# Minibinder variants against an exonuclease domain-containing protein from Alphaproteobacteria

Target sequence: MLRPPGRIDALAAHRAASEQRYCTPRLTGGSRWICTWKCALRVWPELPRFSNQMLRYLRMPEGLVHELGLPAHRGMPDAYVTAHHLRDLLNATSLDQLLAWSAEPGLLPRVPSGPDRGKSWDRLSTETLTEFLHDRDSDIRFSAQTELARRGELEPPAVIEPVQRTLL

Starting binder: KKKKKGFLIVLTPPGENGLPAALRAAAAAAAAEDDDDDEDDEDKAKPKFTLTSGKYRIHVIEFDVFDD

Here is the predicted structure of the unmutated complex.
């Protein structure tokens, strides 16, 4: 019956908002989260899409059994796929790096919408990037700010705390 | 109350089955529903799927979630 208390290094989700809504800090013991979507943006920025299922079709993770990842948008199959992304991310960099990226917004490789859709951020004028600093999407703001900082035109972005949601 | 299943990905060192106490209770409740399964393992609160990545283990666990 009695066992030593276990240790959790982290929790993970591909885009964590849904899981975090029902996995409160009380339920999880306050463990930190890895967002595999945010990490994939940094590790594989050349890929055209980053959804959970598209990422596995684009990268073909070793050992992933195709039918166990289906149907899409079901809890267990999606978690099975995400677990393979996490394994590959841990092979690419350290746990501490994954946690650090997960605490920031997404660093988008390319502009996601509008007249500049599909352009890398380094192709935009400083004026256009400055307009993106006012976007309602925090990932877009972060991505524009990061490019402006690279040019020496802004301070690097501050670390943005992950959103925690407790439903009562 | 409305009951539904949640799935969580947990990263642990090798040989660790550690979960926060509240998550262990939720996982044990789900495992109790499955105690009469054909699994003969001594650890009834088993993950649904596990991967190994170097010194880490990546577990997918199922647990009960109540919406109310």

All structures and effects on binding described here were predicted by computation, and none was measured.

## Variant 1

The binder received P13→G, F49→M and Y56→H. P13 had rested against target R7 and D9, F49 against Y80 and H84, and Y56 against L90 and L95. Predicted affinity was essentially unchanged, and the starting binder remained the working design. G13 made a backbone hydrogen bond to target D9, M49 traded H84 for M76, and H56 only grazed the leucines. Gains and losses may have cancelled.

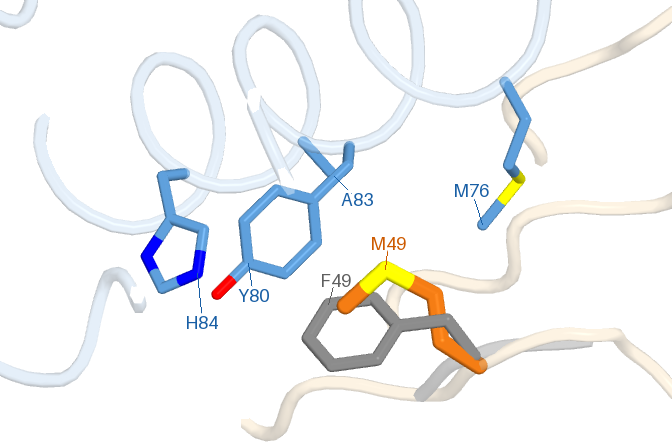
Binder F49→M beside target M76, Y80 and H84, with the old side chain gray, the new one orange and target residues blue. These views use one predicted model apiece and draw its polar contacts as dashes; the text counts only contacts that most of the models share.

## Variant 2

I9→M, E16→Q and F49→Y came next. Binder I9 had paired with the backbone of target A12 and touched A79 and T82, E16 had skimmed G6 and R7, and F49 had met Y80 and H84. The modelled interface held level, and nothing was kept. M9 also reached target A83 and L86, while Q16 hydrogen-bonded to the R7 backbone and Y49 to H84. These additions brought no net gain, perhaps because exposed hydrogen bonds must compete with water.

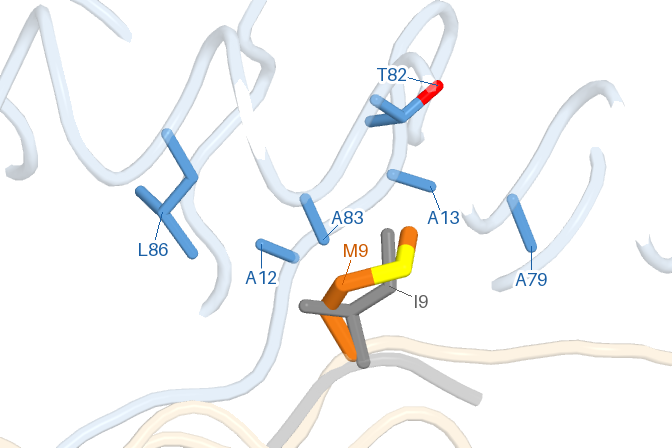
Binder I9→M with target A12, A79, T82, A83 and L86.

## Variant 3

This variant combined V10→Q and T52→W. Binder V10 had lain against target I8 and L11, while T52 had only brushed R87. It was predicted to bind more weakly and was dropped. Both new residues kept the same neighbours, so the contacts did not explain the loss. One possibility is that a polar amide suited the two aliphatic target residues less well than valine.

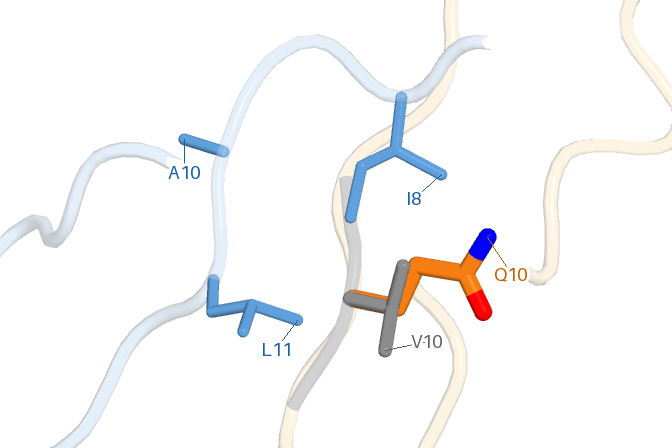
Binder V10→Q with target I8, A10 and L11.

## Variant 4

The replacements were L11→F, E16→F and Y56→L. Binder L11 had formed backbone hydrogen bonds with target D9 and A10 and, like Y56, had touched L90 and L95. E16 had made only glancing contact. Predicted affinity fell sharply, and the working design stood. The variant could not be placed reliably on the target. Changing both residues that covered the target's leucine pair may have spoiled the fit there.

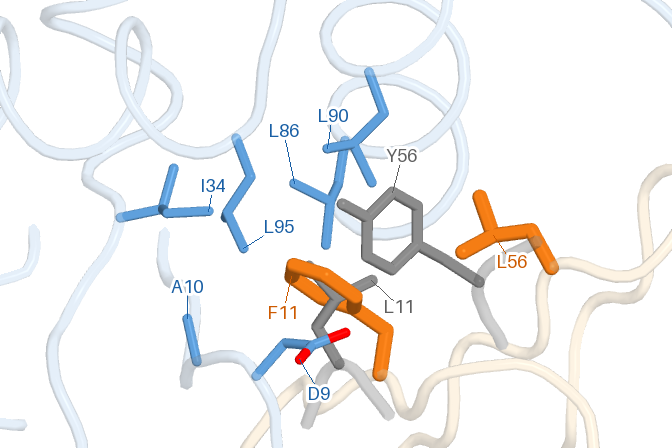
Binder L11→F and Y56→L with target D9, A10, L86, L90 and L95.

## Variant 5

P13→K, L23→M and T52→W were tried together. Binder P13 had touched target R7 and D9, L23 had no lasting contact, and T52 had grazed R87. Predicted binding stayed about the same, so none was retained. K13 formed a salt bridge with target D9, but binder Y56 lost L90. Because W52 was tolerated here, V10→Q became the likelier cause of the loss in variant 3.

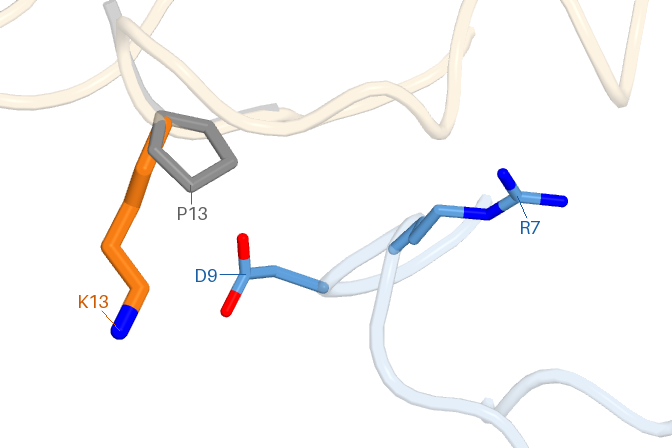
Binder P13→K with target R7 and D9.

## Variant 6

This variant carried L8→I, L11→Y and S53→W. Binder L8 had contacted target L11 and W33, and binder L11 had reached L90 and L95. S53 had hydrogen-bonded to target N91 and the R87 backbone. The modelled interface deteriorated severely, and the variant was discarded. No dependable binding arrangement emerged. Crowding was a plausible cause, since two large rings had replaced smaller side chains near target L90.

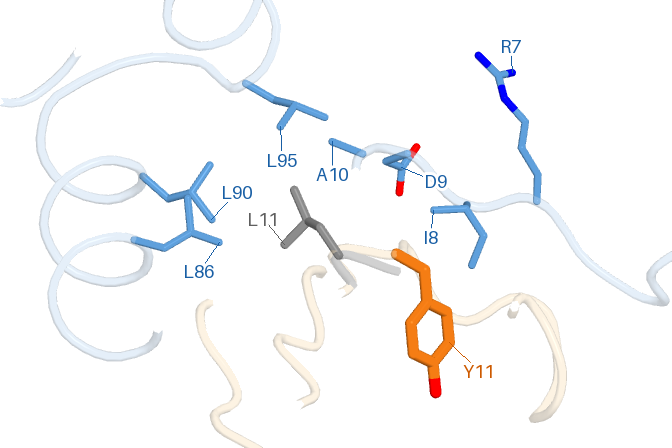
Binder L11→Y with target D9, A10, L86, L90 and L95.

## Variant 7

L11→T and L51→S were combined with A22→I. Binder L11 had touched target L90 and L95, L51 had covered A83 and H84, and A22 had no persistent partner. Predicted affinity fell, leaving the working design in place. T11 preserved the backbone pairing and met target L86 but missed both former leucine partners. S51 merely brushed R87, and I22 added only faint contacts. Shortening two leucines probably left too little nonpolar surface buried.

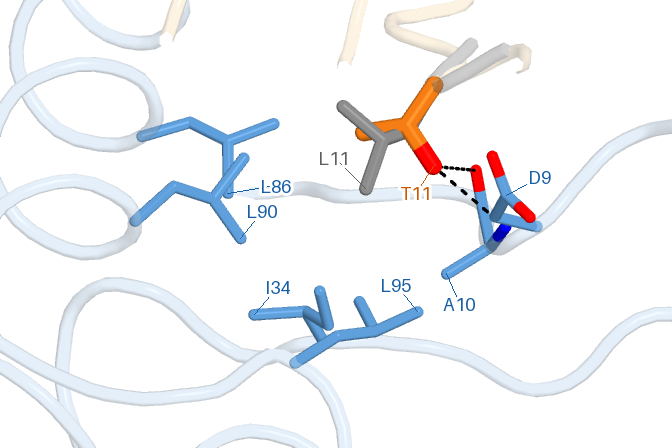
Binder L11→T with target D9, A10, L86, L90 and L95.

## Variant 8

N17→D and A28→R altered the binder's helix, where neither original residue had touched the target consistently. The variant was predicted to bind more tightly and became the working design, carrying both replacements forward. Neither new side chain made a steady contact, and binder F63 lost target L27, so the contacts left the gain unexplained. An effect on the helix itself was conceivable, as aspartate often stabilizes the start of a helix.

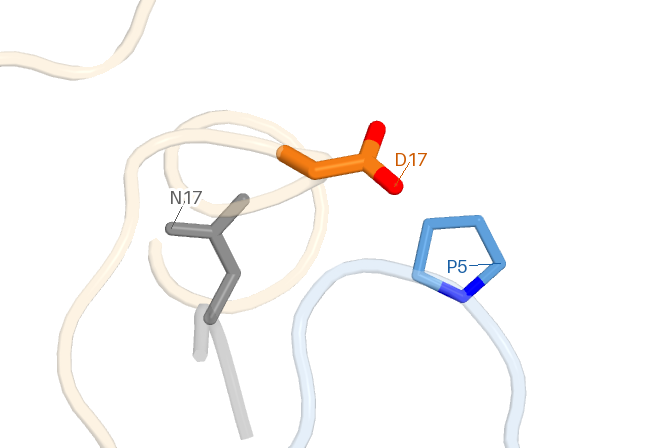
Binder N17→D near target P5, with the old binder laid onto the new pose.

## Variant 9

The next pair was F7→R and S53→A. Binder F7 had rested on target G75 and M76, and S53 had hydrogen-bonded to N91 and the R87 backbone. The modelled interface deteriorated, and both were rejected. R7 kept the ring's partners and added target A79, while A53 touched R87 and L90 without hydrogen bonding. Either a charge on a nonpolar patch or the missing hydroxyl could have been responsible.

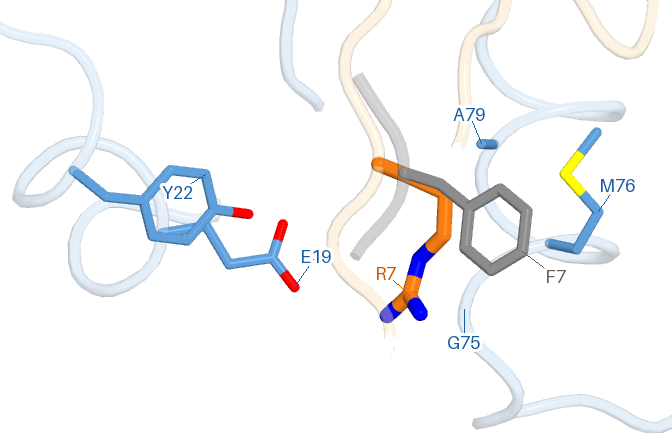
Binder F7→R with target Y22, G75, M76 and A79.

## Variant 10

Here the binder took L8→K, L11→A and A29→V. Its L8 had met target L11 and W33, its L11 had met L90 and L95, and A29 had lightly touched T24, L27 and T28. Much weaker binding was predicted, and the working design was unchanged. The complex was too uncertain for contacts to be assigned. Removing two leucines from the first strand probably stripped away much of its hydrophobic anchoring.

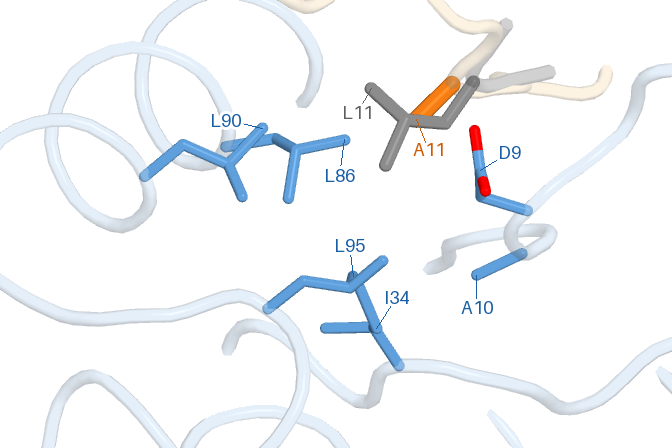
Binder L11→A with target D9, A10, L86, L90 and L95.

## Variant 11

F7→K was paired with I58→V. Binder F7 had covered target G75 and M76, and I58 had spanned A83, L86, R87 and L90. Predicted affinity fell, and the pair was set aside. K7 kept the same neighbours, but the shorter V58 no longer reached target R87 or L90. Reduced packing and a second positive residue tried at position 7 were both plausible causes.

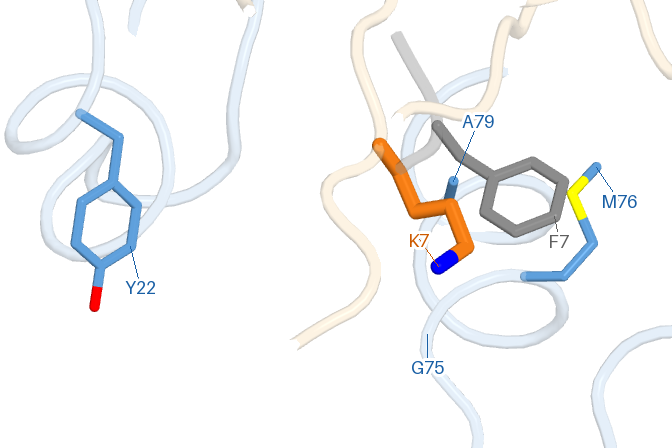
Binder F7→K with target Y22, G75, M76 and A79.

## Variant 12

This variant introduced L11→N and L51→E. Binder L11 had paired with target D9 and A10 and touched L90 and L95, while L51 had met A83 and H84. The modelled interface deteriorated greatly, and neither was kept. The binder shifted: its L8 now paired with target A12, and N11 hydrogen-bonded to the P5 and R7 backbones. E51 formed a salt bridge with target R87. The two leucines had apparently helped hold the strand pairing in register.

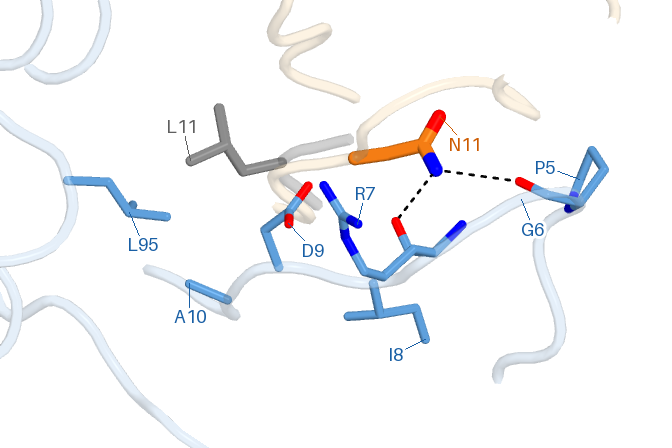
Binder L11→N with target P5, R7, D9, A10 and L95.

## Variant 13

A25→V was tried with I58→L. Binder A25 had no regular contact, whereas I58 had touched target A83, L86, R87 and L90. Predicted affinity hardly moved, and the working design stayed. V25 reached target I8 and L11, and L58 kept all its predecessor's partners except A83, which binder I9 picked up. Leucine seemed to preserve the reach that valine had lacked at position 58.

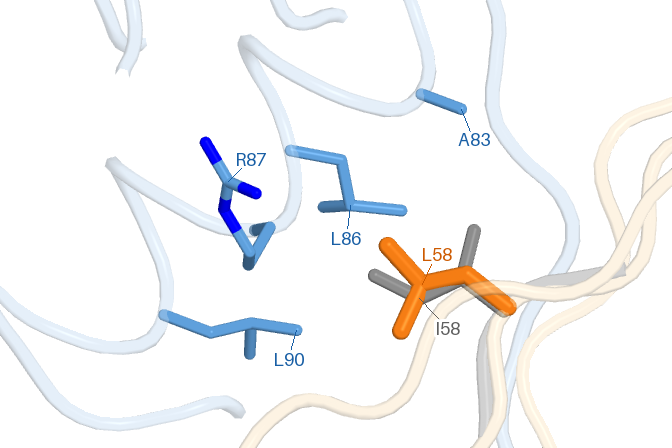
Binder I58→L with target A83, L86, R87 and L90.

## Variant 14

The replacements were I9→P, P13→I and S53→E. Binder I9 had paired with the backbone of target A12, P13 had touched R7, and S53 had hydrogen-bonded to R87 and N91. The variant was predicted to bind far more weakly and was dropped. It had no trustworthy position on the target. Proline lacks a backbone NH and may have broken the strand pairing, although the other replacements could have contributed.

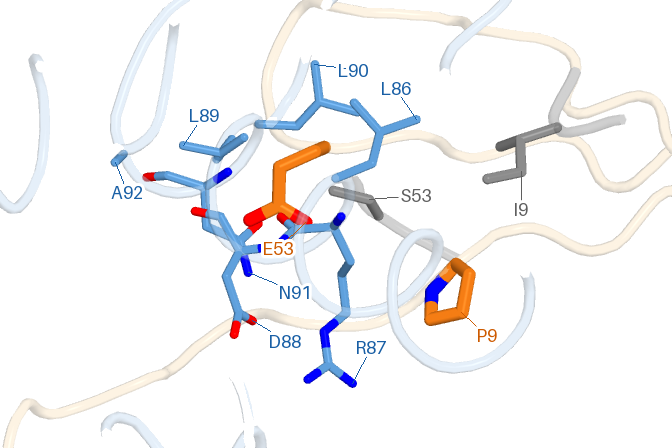
Binder I9→P and S53→E, with the variant laid onto the earlier design's pose and target R87, L90 and N91 drawn.

## Variant 15

T12→N accompanied S53→D. Binder T12 had skimmed target R7 and D9, and S53 had hydrogen-bonded to N91 and the R87 backbone. Predicted affinity fell, so neither was adopted. The binder moved, N12 made only slight contacts, and D53 touched target R87 without either hydrogen bond. Aspartate, like alanine, cannot normally donate a side-chain hydrogen bond, which may explain why neither substituted for serine.

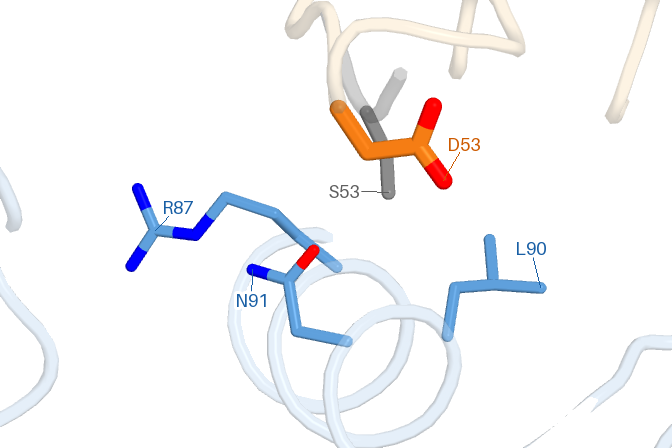
Binder S53→D with target R87, L90 and N91.

## Variant 16

This variant combined D17→I, L51→F and I58→V. Binder D17 had no stable contact, L51 had touched target A83 and H84, and I58 had spanned A83, L86, R87 and L90. The modelled interface deteriorated markedly, and the working design was retained. I17 stayed clear of the target. F51 added target Y80, but binder F49 lost H84, and V58 again missed R87 and L90. Poorer packing along the target helix and the loss of D17 may both have mattered.

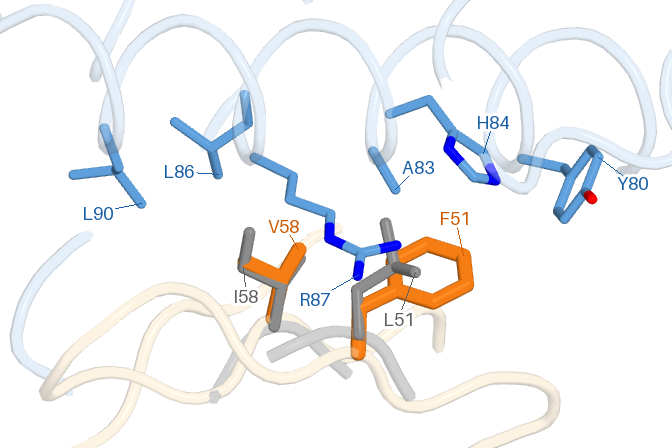
Binder I58→V and L51→F with target Y80, A83, H84, R87 and L90.

## Variant 17

I9→V, A25→V and E33→R were introduced together. Binder I9 had paired with target A12 and touched A79 and T82, while A25 and E33 had no steady partners. Predicted affinity rose, and all three entered the working design. V9 kept the pairing and added target A83, V25 met I8 and T28, and R33 made no lasting contact. Binder L11 gained L86, and L8 moved from target L11 and W33 to C23. A closer overall fit seemed likely, but A25→V had brought no net gain in variant 13, and no single replacement could be credited.

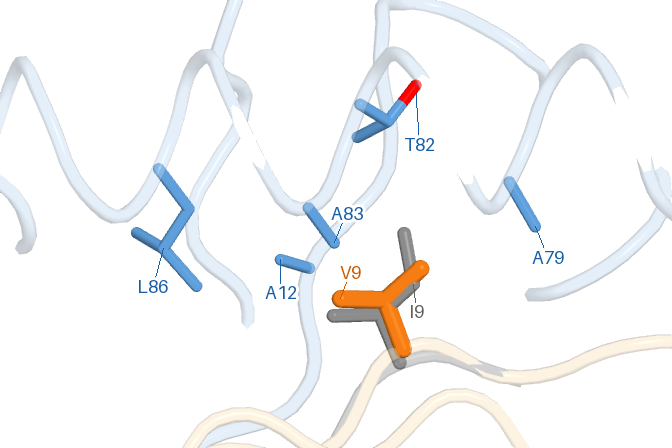
Binder I9→V with target A12, A79, T82 and A83.

## Variant 18

K48→F was combined with F49→A. Binder K48 had rested against target M76, and F49 against Y80 and H84. Weaker binding was predicted, and the pair was not kept. F48 touched target L68, M76 and Y80, whereas A49 retained only Y80, and binder L11 lost L86. A ring at position 48 apparently could not replace the bulk at 49, where methionine and tyrosine had been tolerated.

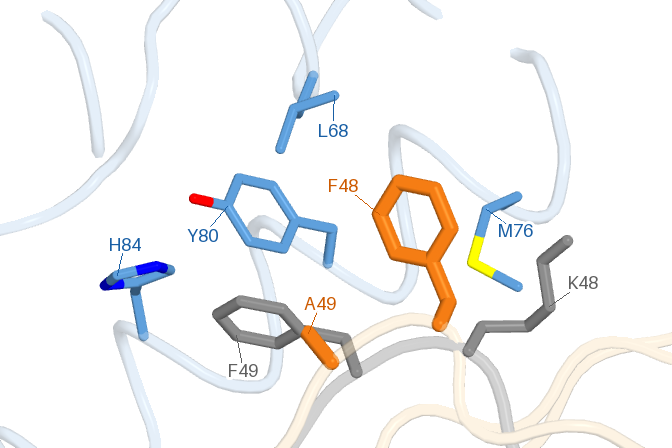
Binder K48→F and F49→A with target L68, M76, Y80 and H84.

## Variant 19

The binder received E16→T, K48→F and T50→I. Of the original residues, only K48 had a steady contact, with target M76. Predicted affinity fell steeply, and the working design stood. F48 only grazed M76, and T16 and I50 made no lasting contact. Binder P20 and L23 met target I8, while A21 lost G6 and R7, suggesting that the helix had resettled. These changes did not clearly account for so large a loss.

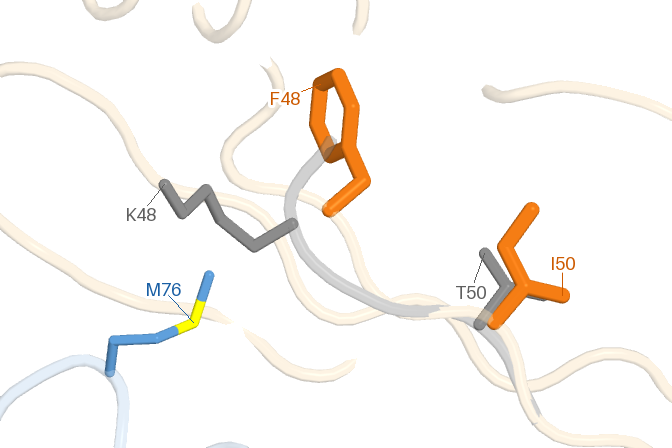
Binder K48→F and T50→I with target M76.

## The best design and what the target favors

Variant 17 was the best overall and was predicted to bind far more tightly than the start, with a confidently modelled interface. It carried I9→V, N17→D, A25→V, A28→R and E33→R.

Final binder: KKKKKGFLVVLTPPGEDGLPAALRVAARAAAARDDDDDEDDEDKAKPKFTLTSGKYRIHVIEFDVFDD

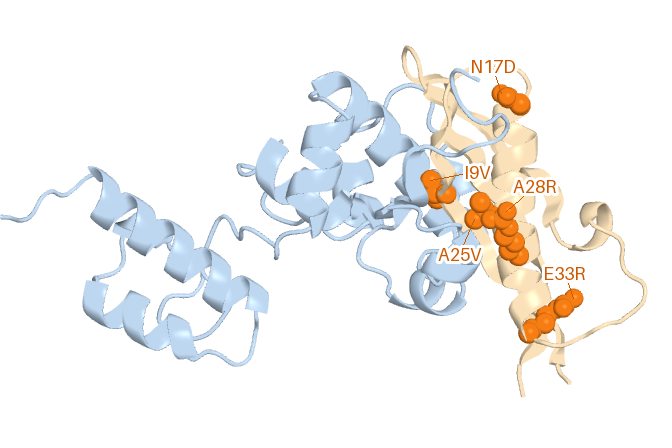
The final complex, with the target pale blue, the binder pale orange and side chains that differ from the start as orange spheres.

The predictions favored a binder strand paired with the target's D9–A12 strand through binder positions 9 and 11. Position 9 suited an aliphatic residue with a backbone NH, and position 10 a valine beside target I8 and L11. Leucine at 11 fitted against target L86, L90 and L95. Every variant that made it aromatic, smaller or polar lost predicted affinity, though always alongside other replacements.

Along the target helix from G75 to N91, the models preferred binder F7 by M76, a large side chain at 49 by Y80, and L51 by A83 and H84. They also favored serine at 53 to hydrogen-bond with the R87 backbone, and isoleucine or leucine at 58. In the final model the binder's helix added a further surface, with V25 against target I8 and T28, and R24 and R28 hydrogen-bonded to the G6 and L27 backbones.

With the same caution about combined replacements, the predictions argued against positive charge at binder position 7, proline at 9, valine at 58, phenylalanine at 48 and replacing S53. New salt bridges brought no predicted gain, and the favored designs kept both their backbone pairing and their close nonpolar fit.